# Designing a minibinder against a MerR family regulator

The target is a MerR family transcriptional regulator from Actinomycetota.

Target sequence: MTETGRPTAKADPPTAEAGGPTAEAGISIAEAARRTGVSVHTLRYYERAGLVVTTVDRTAGGRRRYHQIDLDWIKICTRLRATGMPIRTIREYAELVTAGRGNEKERLALLESHRAEVLAKLADLQDNLELIDHKIDVYRGRLEAGTADHLWAPTPNN

Starting binder sequence: SEDEIADAVFYELVKFEDKGKINEDAVKYLKEKYGVSYDLIEKLLKEDFYMSESLREELFKNR

Modelled complex:
Amino acid sequence: MTETGRPTAKADPPTAEAGGPTAEAGISIAEAARRTGVSVHTLRYYERAGLVVTTVDRTAGGRRRYHQIDLDWIKICTRLRATGMPIRTIREYAELVTAGRGNEKERLALLESHRAEVLAKLADLQDNLELIDHKIDVYRGRLEAGTADHLWAPTPNN
Amino acid sequence: SEDEIADAVFYELVKFEDKGKINEDAVKYLKEKYGVSYDLIEKLLKEDFYMSESLREELFKNR
């Protein structure tokens, strides 16, 4: 068993300032959630699901301590998720980052593949918009002509 | 604890999200499985998931 990404030496955990967040001492999960715009549930999930690229520090009592590098990654992970990137793909991306320098072409290929997925969704939405635009044009023409009252009126008076 | 239950529900919601299956059946399933309120599920979805406002309203219109 290898322990990769083990915490580097932070000389001593801060004791007197556990409730006073600083970049060097780290901040609580509640403050990290506030700063990144996600819930504490999301932050716990990111760690549990292997989506983080650094080990989240813990106090002697086991409470999470977030540093700026953690917050920067949380924001990236959250934005990737917002693009519809599957969790497994975000994990693959995080693994590439954790492995270090030298795999930037693989990171690019992963992002390019997802870009193609997003473009496919955009094309579908454009097709849907075209359909709606056609329906709107029909209604606009009928309203101008004063004949809109029979659009989808399956019980004709005749 | 309540937090642990909420985390478990959250984790399940992410699985449904990845499959495009956050719908009434998923919400009912989670409520019954974990014994949680619709309010909890609605809160989690509002805070951390990307879904249309109309879908969110539809899921919880009868509470």

Every structure here is computed, and each effect on binding comes from a calculated interface score rather than an experiment.

## Helix 1 and the loop after helix 3

The first candidate swaps the binder's Asp7 to Trp and Val14 to Glu in helix 1, and Phe49 to Glu in the loop after helix 3. It is inferior to the starting design by the score. Asp7 had a hydrogen bond to target His41 and a salt bridge to Arg44, Val14 lay against target Tyr45 and Ile87, and Phe49 only grazed Arg81. The variant cannot be placed reliably, but losing an ion pair and putting charge on a hydrophobic patch are both plausible costs.

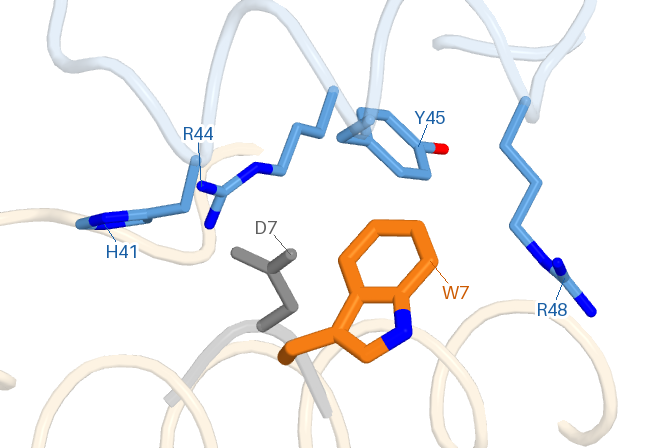
Asp7 to Trp, with the old side chain in gray, the new one in orange, and target His41, Arg44, Tyr45 and Arg48 in blue. These views use one predicted model apiece and draw its polar contacts as dashes; some don't hold up in repeat predictions, and the text doesn't count them.

Again from the starting design, Asp7 to Ala and Asp18 to Ser in helix 1 come with Tyr50 to Leu in the loop. Computed binding goes down. Alanine cannot reproduce the polar bonds of Asp7, and the other swaps alter residues that touched target Ile87 and Ala82, respectively. No trustworthy pose emerges, and the three effects cannot be separated.

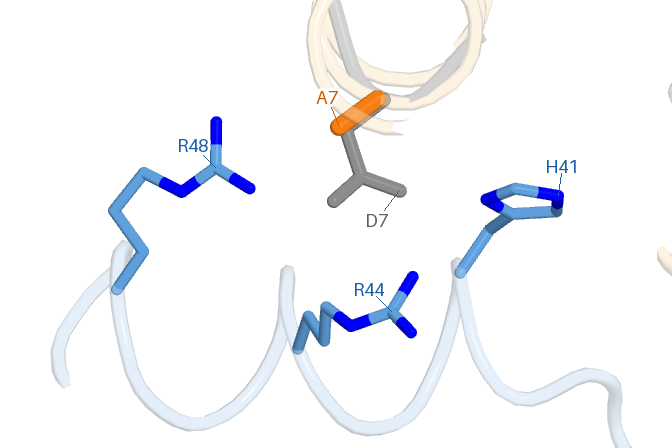
Asp7 to Ala, overlaid on the earlier pose beside target His41, Arg44 and Arg48.

A single loop swap, Asp48 to Pro, is predicted to weaken binding. Asp48 hydrogen-bonded to target Ser39 and Thr42, including the Ser39 backbone, while its own backbone bonded to target Arg81. The new geometry is uncertain, but proline has neither a carboxylate nor a backbone NH and restricts the loop's shape, so it probably disrupts this network.

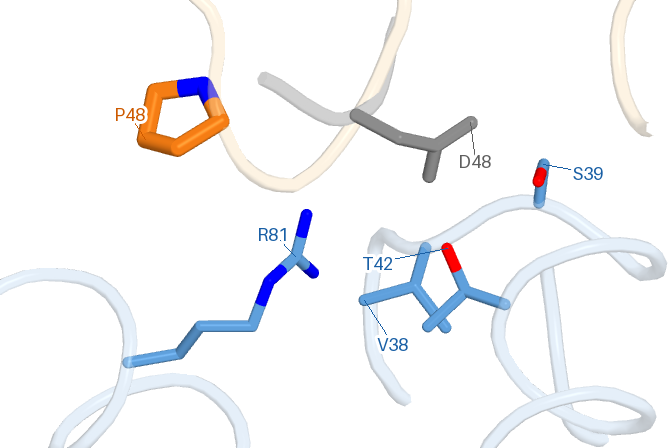
Asp48 to Pro, overlaid on the earlier pose with target Val38, Ser39, Thr42 and Arg81.

With Ala6 to Asn and Tyr11 to Val, both in helix 1, the binder is less likely to bind, by the model, and the starting design stays. Ala6 hardly reached target His41, whereas Tyr11 rested on target Tyr45. A short, branched valine may cover that ring poorly and suits a helix less well, though there is no dependable pose to confirm it.

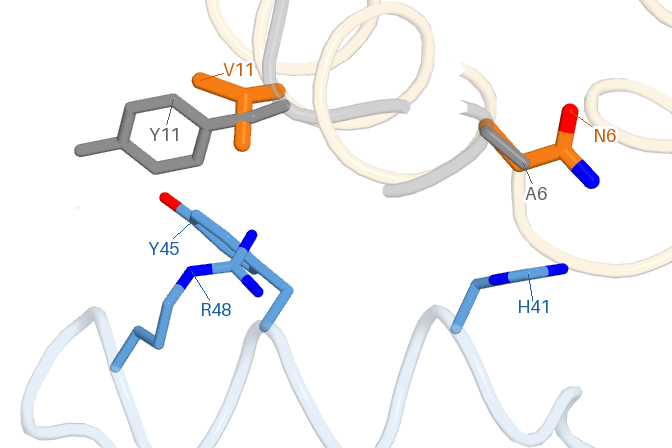
Tyr11 to Val and Ala6 to Asn near target His41, Tyr45 and Arg48.

## Along the target helix from His41 to Arg48

The next candidate takes Ala8 to Glu and Lys15 to Glu in helix 1. Computed binding goes up sharply, making this the best design so far. Neither old residue held a steady contact. Now Glu8 forms a salt bridge with target Arg48 and Glu15 a hydrogen bond with target Tyr45. Elsewhere, binder Asp18, Glu47 and Asp48 gain contacts with target Pro86, Ser39 and Val38, respectively. Extra acids appear to suit this arginine-rich surface, although the gain belongs to the pair, and both are carried forward.

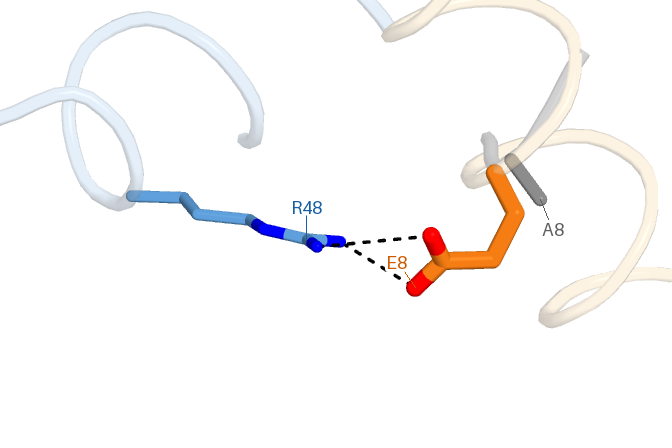
Ala8 to Glu beside target Arg48.

On that background, Tyr11 to Met with Val14 to Trp is far inferior by the score. Tyr11 lay against target Tyr45 and Arg48, and Val14 against Tyr45 and Ile87. The model finds no convincing placement for the variant. Tryptophan may be too large for the valine's space, and methionine lacks the flat face of a ring.

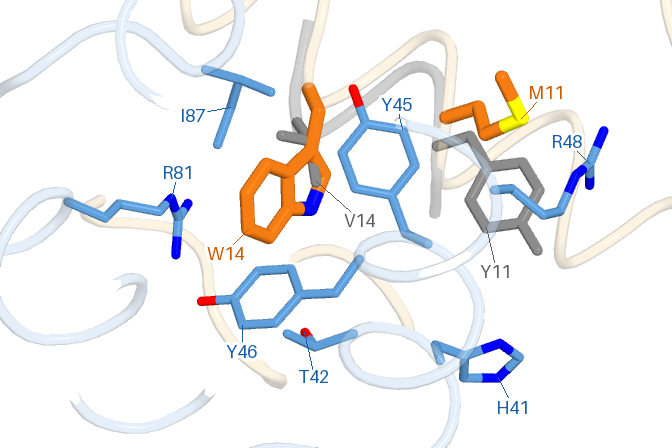
Val14 to Trp and Tyr11 to Met among target residues including Tyr45, Arg48, Arg81 and Ile87.

Swapping Asp7 to His and Phe10 to Asp in helix 1 is predicted to weaken binding greatly. The first removes the acid paired with target Arg44, and the second puts a charge where a ring covered target His41 and Thr42. The new contacts are unresolved, but since net charge changes little, the placement of acids and rings seems to matter.

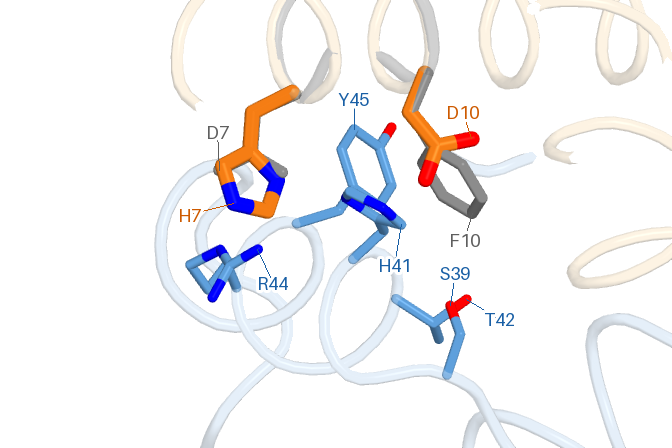
Asp7 to His and Phe10 to Asp, overlaid on the earlier pose near target His41, Thr42 and Arg44.

Phe10 to Leu, together with Asp48 to Leu in the loop, lowers computed binding. Leu10 still meets target His41 but trades Thr42 for Tyr45. Leu48 makes a backbone hydrogen bond to target Arg81, while the aspartate's bonds to Ser39 and Thr42 disappear. Binder Asp3 and Ala6 now touch target His41, and Glu47 bonds to Ser39, but Asp18 leaves target Pro86 and Ile87. The added contacts apparently fail to repay the losses.

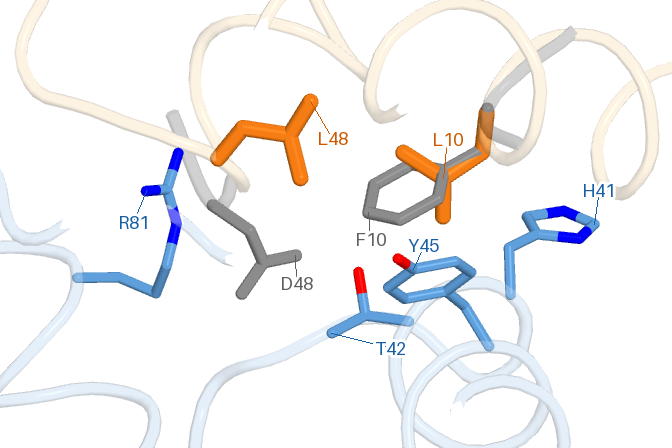
Asp48 to Leu and Phe10 to Leu, with the old binder overlaid on the new pose, near target His41, Thr42, Tyr45 and Arg81.

A candidate with Ala6 to Met and Glu8 to Ala is less likely to bind, by the model, than the best design so far. Methionine does reach target His41, which alanine only brushed, but the salt bridge to target Arg48 goes. Binder Leu44, Glu47 and Asp48 also lose touch with target His41, Ser39 and Val38, respectively. The missing ion pair is a reasonable suspect, though the methionine could contribute.

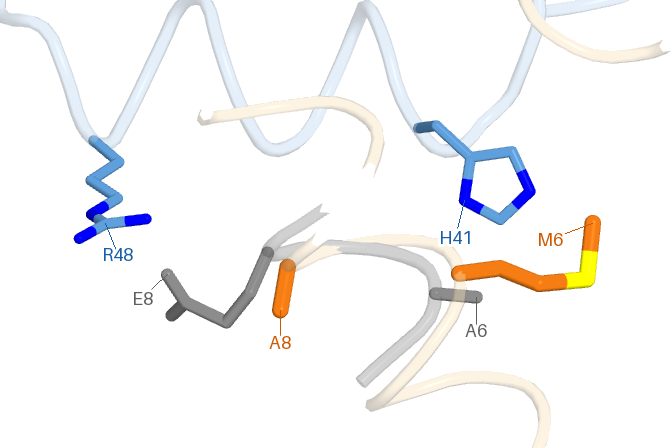
Ala6 to Met and Glu8 to Ala with target His41 and Arg48.

## The middle of helix 1 and the end of helix 3

Tyr11 to Phe in helix 1 is next combined with Glu47 to His in helix 3 and Phe49 to Asp in the loop. Computed binding drops steeply. Previously Tyr11 contacted target Tyr45 and Arg48, Glu47 leaned on target Ser39, and Phe49 skimmed Arg81. With no reliable arrangement for the variant, those contacts do not tell us which swap is responsible.

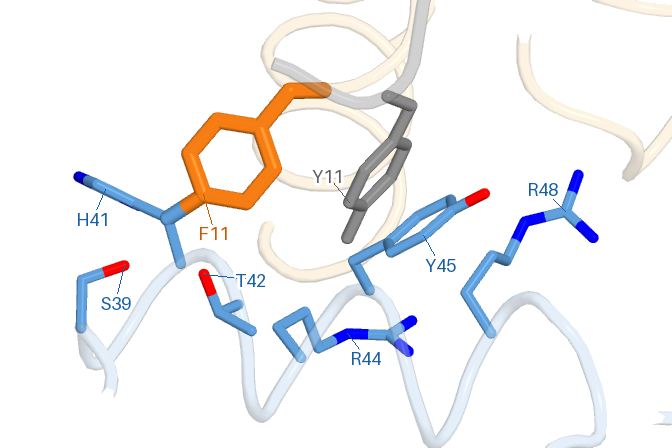
Tyr11 to Phe with target residues including Arg44, Tyr45 and Arg48.

Another candidate carries Glu8 to Ala, Tyr11 to Phe and Glu15 to Lys, and is inferior by the score. Phe11 keeps the tyrosine's contacts with target Tyr45 and Arg48. Positions 8 and 15, back at their starting identities, lose their polar bonds to those same residues, and binder Glu47 and Asp48 slip off target Ser39 and Val38, respectively. That pattern points toward the missing glutamates.

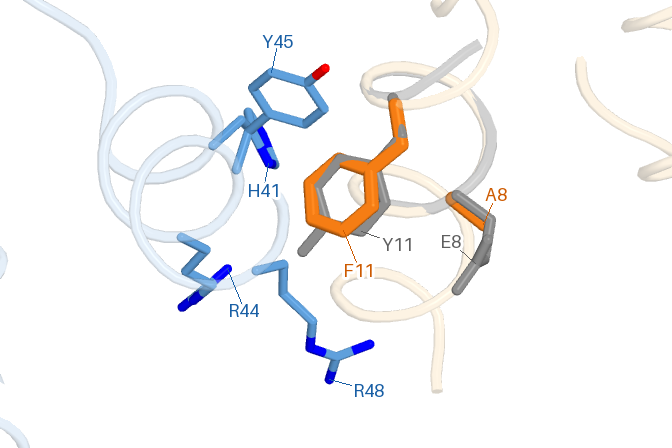
Tyr11 to Phe and Glu8 to Ala near target His41, Arg44, Tyr45 and Arg48.

Tyr11 to Pro, Val14 to Ile and Glu47 to Asp leave the binder much less likely to bind, by the model. The latter two are modest changes at contacts with target Tyr45, Ile87 and Ser39. Proline, however, removes the ring facing target Tyr45 and Arg48 and tends to break a helix. It is the likeliest cause, but the pose is too uncertain to check.

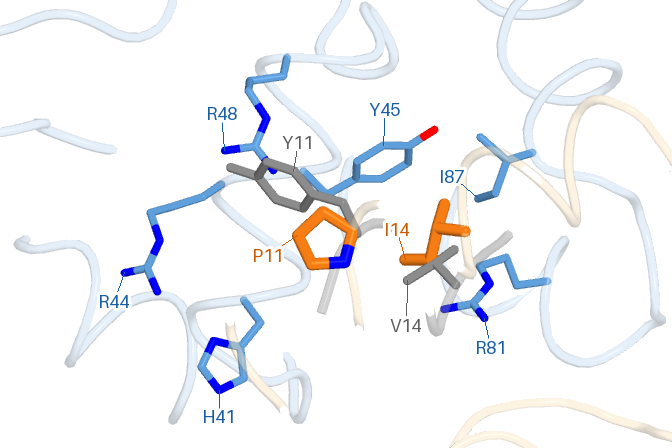
Val14 to Ile and Tyr11 to Pro near target Tyr45, Arg48, Arg81 and Ile87.

The combination of Asp7 to Leu, Phe10 to Ile and Glu47 to Arg is far inferior by the score. It gives up the polar bonds to target His41 and Arg44, removes the ring over His41 and Thr42, and reverses the charge beside Ser39. No clear binding mode results. Making the binder less acidic may add to the cost against this basic surface.

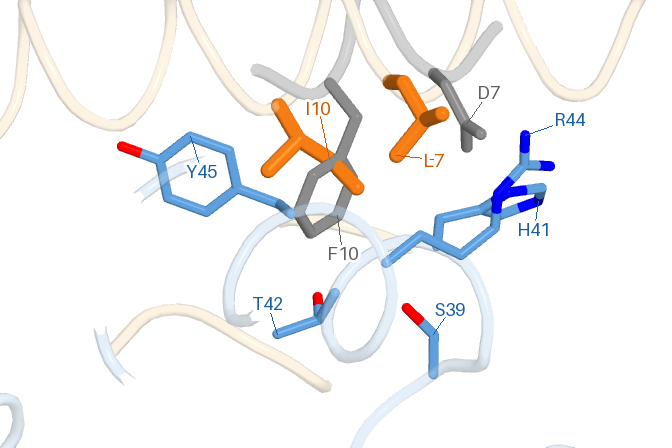
Phe10 to Ile and Asp7 to Leu near target His41, Thr42, Arg44 and Tyr45.

Changing Ala6 to Arg, Asp7 to Ile and Asp48 to Asn is predicted to weaken binding substantially. Target Arg44 loses its partner at position 7, and a positive charge arrives near target His41. Asparagine can still form hydrogen bonds, but may be a poorer acceptor than Asp48 for target Ser39 and Thr42. This is chemical inference, as the model cannot seat the variant with confidence.

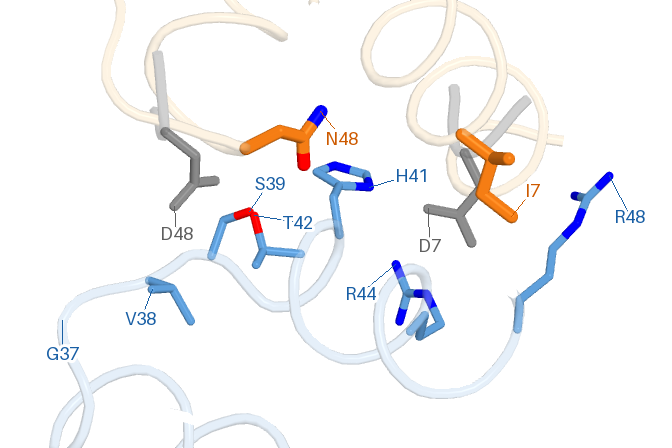
Asp48 to Asn and Asp7 to Ile, overlaid on the earlier pose near target Ser39, His41, Thr42 and Arg44.

Tyr11 to Phe on its own is superior by the score, and joins Glu8 and Glu15 in the best design so far. The ring keeps target Tyr45 and Arg48 and now meets Arg44 as well. Dropping the hydroxyl may let it settle more closely among these side chains. The two earlier candidates containing Phe11 therefore probably suffered from their accompanying swaps.

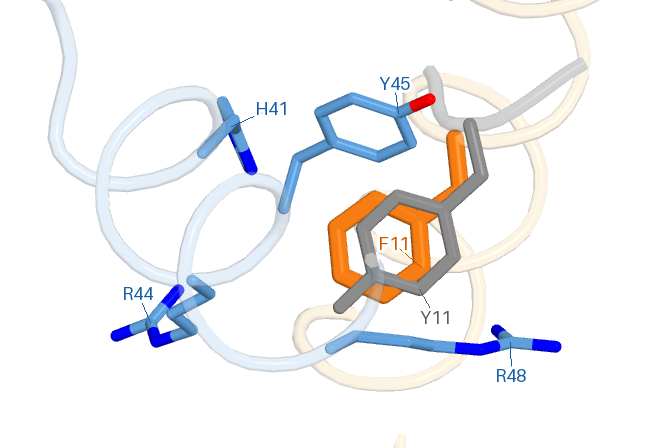
Tyr11 to Phe beside target His41, Arg44, Tyr45 and Arg48.

## The ends of helix 1 and the loop region

From the Phe11 design, Asp18 to His with Asp48 to Leu sends computed binding far down. Asp18 lay against target Pro86 and Ile87 and hydrogen-bonded to the Ile87 backbone, while Asp48 bonded to target Ser39 and Thr42. The variant has no credible pose, perhaps because two separate polar anchors are disturbed at once.

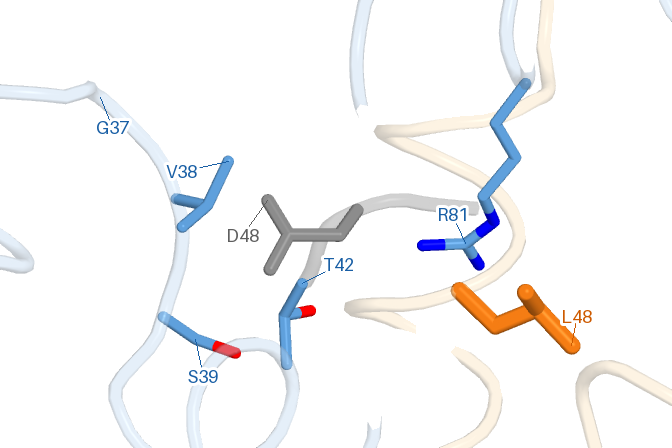
Asp48 to Leu, overlaid on the earlier pose near target Val38, Ser39, Thr42 and Arg81.

Asp18 to Glu alone, late in helix 1, makes the design less likely to bind, by the model, so aspartate stays. Glutamate keeps the same contacts with target Pro86 and Ile87, including the backbone hydrogen bond, so the contacts do not explain the result. The longer, more flexible side chain may simply cost more to hold in place.

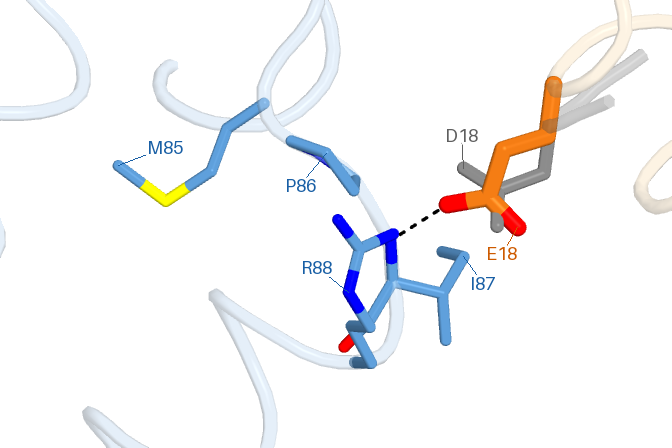
Asp18 to Glu beside target Met85, Pro86, Ile87 and Arg88.

Asp3 to Glu early in helix 1, Met51 to Leu in the loop and Leu55 to Lys in helix 4 are together predicted to strengthen binding, and all three are kept. Asp3 paired with target Arg44 in the starting design but has no steady contact in the Phe11 design. Glu3 lies along Arg44 and forms a salt bridge, plausibly thanks to its longer reach. Positions 51 and 55 hold no steady target contact before or after, yet could act through the fold, so Glu3 cannot take sole credit.

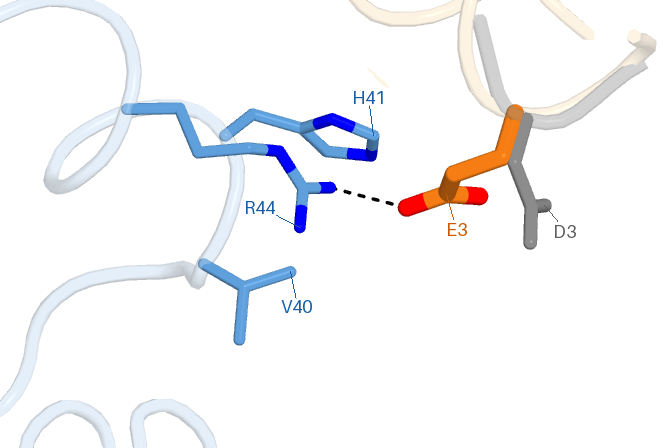
Asp3 to Glu near target Val40, His41 and Arg44.

## The whole interface

This candidate is the best overall and is far superior to the start by the score. It carries Asp3 to Glu, Ala8 to Glu, Tyr11 to Phe, Lys15 to Glu, Met51 to Leu and Leu55 to Lys, and its interface is predicted with confidence.

Final binder sequence: SEEEIADEVFFELVEFEDKGKINEDAVKYLKEKYGVSYDLIEKLLKEDFYLSESKREELFKNR

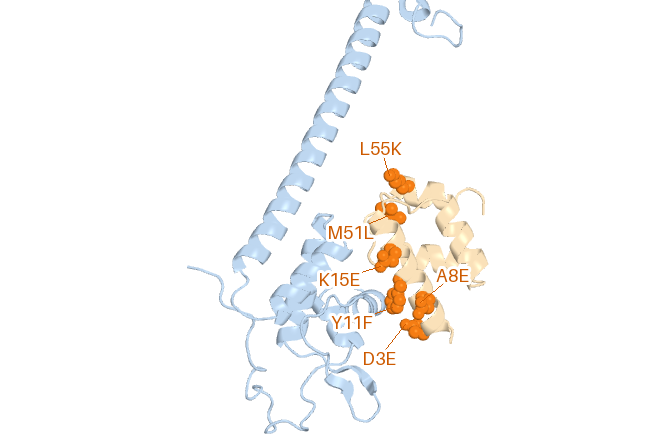
The final complex, with the target in pale blue, the binder in pale orange and side chains that differ from the start as orange spheres.

Against this target, the predictions favor a helix with a hydrophobic center bordered by acids. In the center, binder Phe10 covers target His41 and Thr42, Phe11 meets target Arg44, Tyr45 and Arg48, and the compact Val14 fits against target Tyr45 and Arg81. Around them, binder Glu3 and Asp7 pair with target Arg44, Glu8 with Arg48 and the untested Glu17 with Arg81, while Glu15 hydrogen-bonds to target Tyr45.

Where the target offers its backbone, the predictions favor short carboxylates: binder Asp18 at target Ile87, and binder Asp48 at target Ser39, with a further bond to Thr42. From helix 3, binder Leu44 and Glu47 add contacts with target His41 and Ser39.

Single swaps support phenylalanine over tyrosine at binder position 11, aspartate over glutamate at 18, and aspartate over proline at 48. The other cautions rest on combined swaps and are less certain. The predictions disfavor removing the acids at 7, 8, 15 or 48, giving up the rings at 10 or 11, and putting bulk or charge at 14.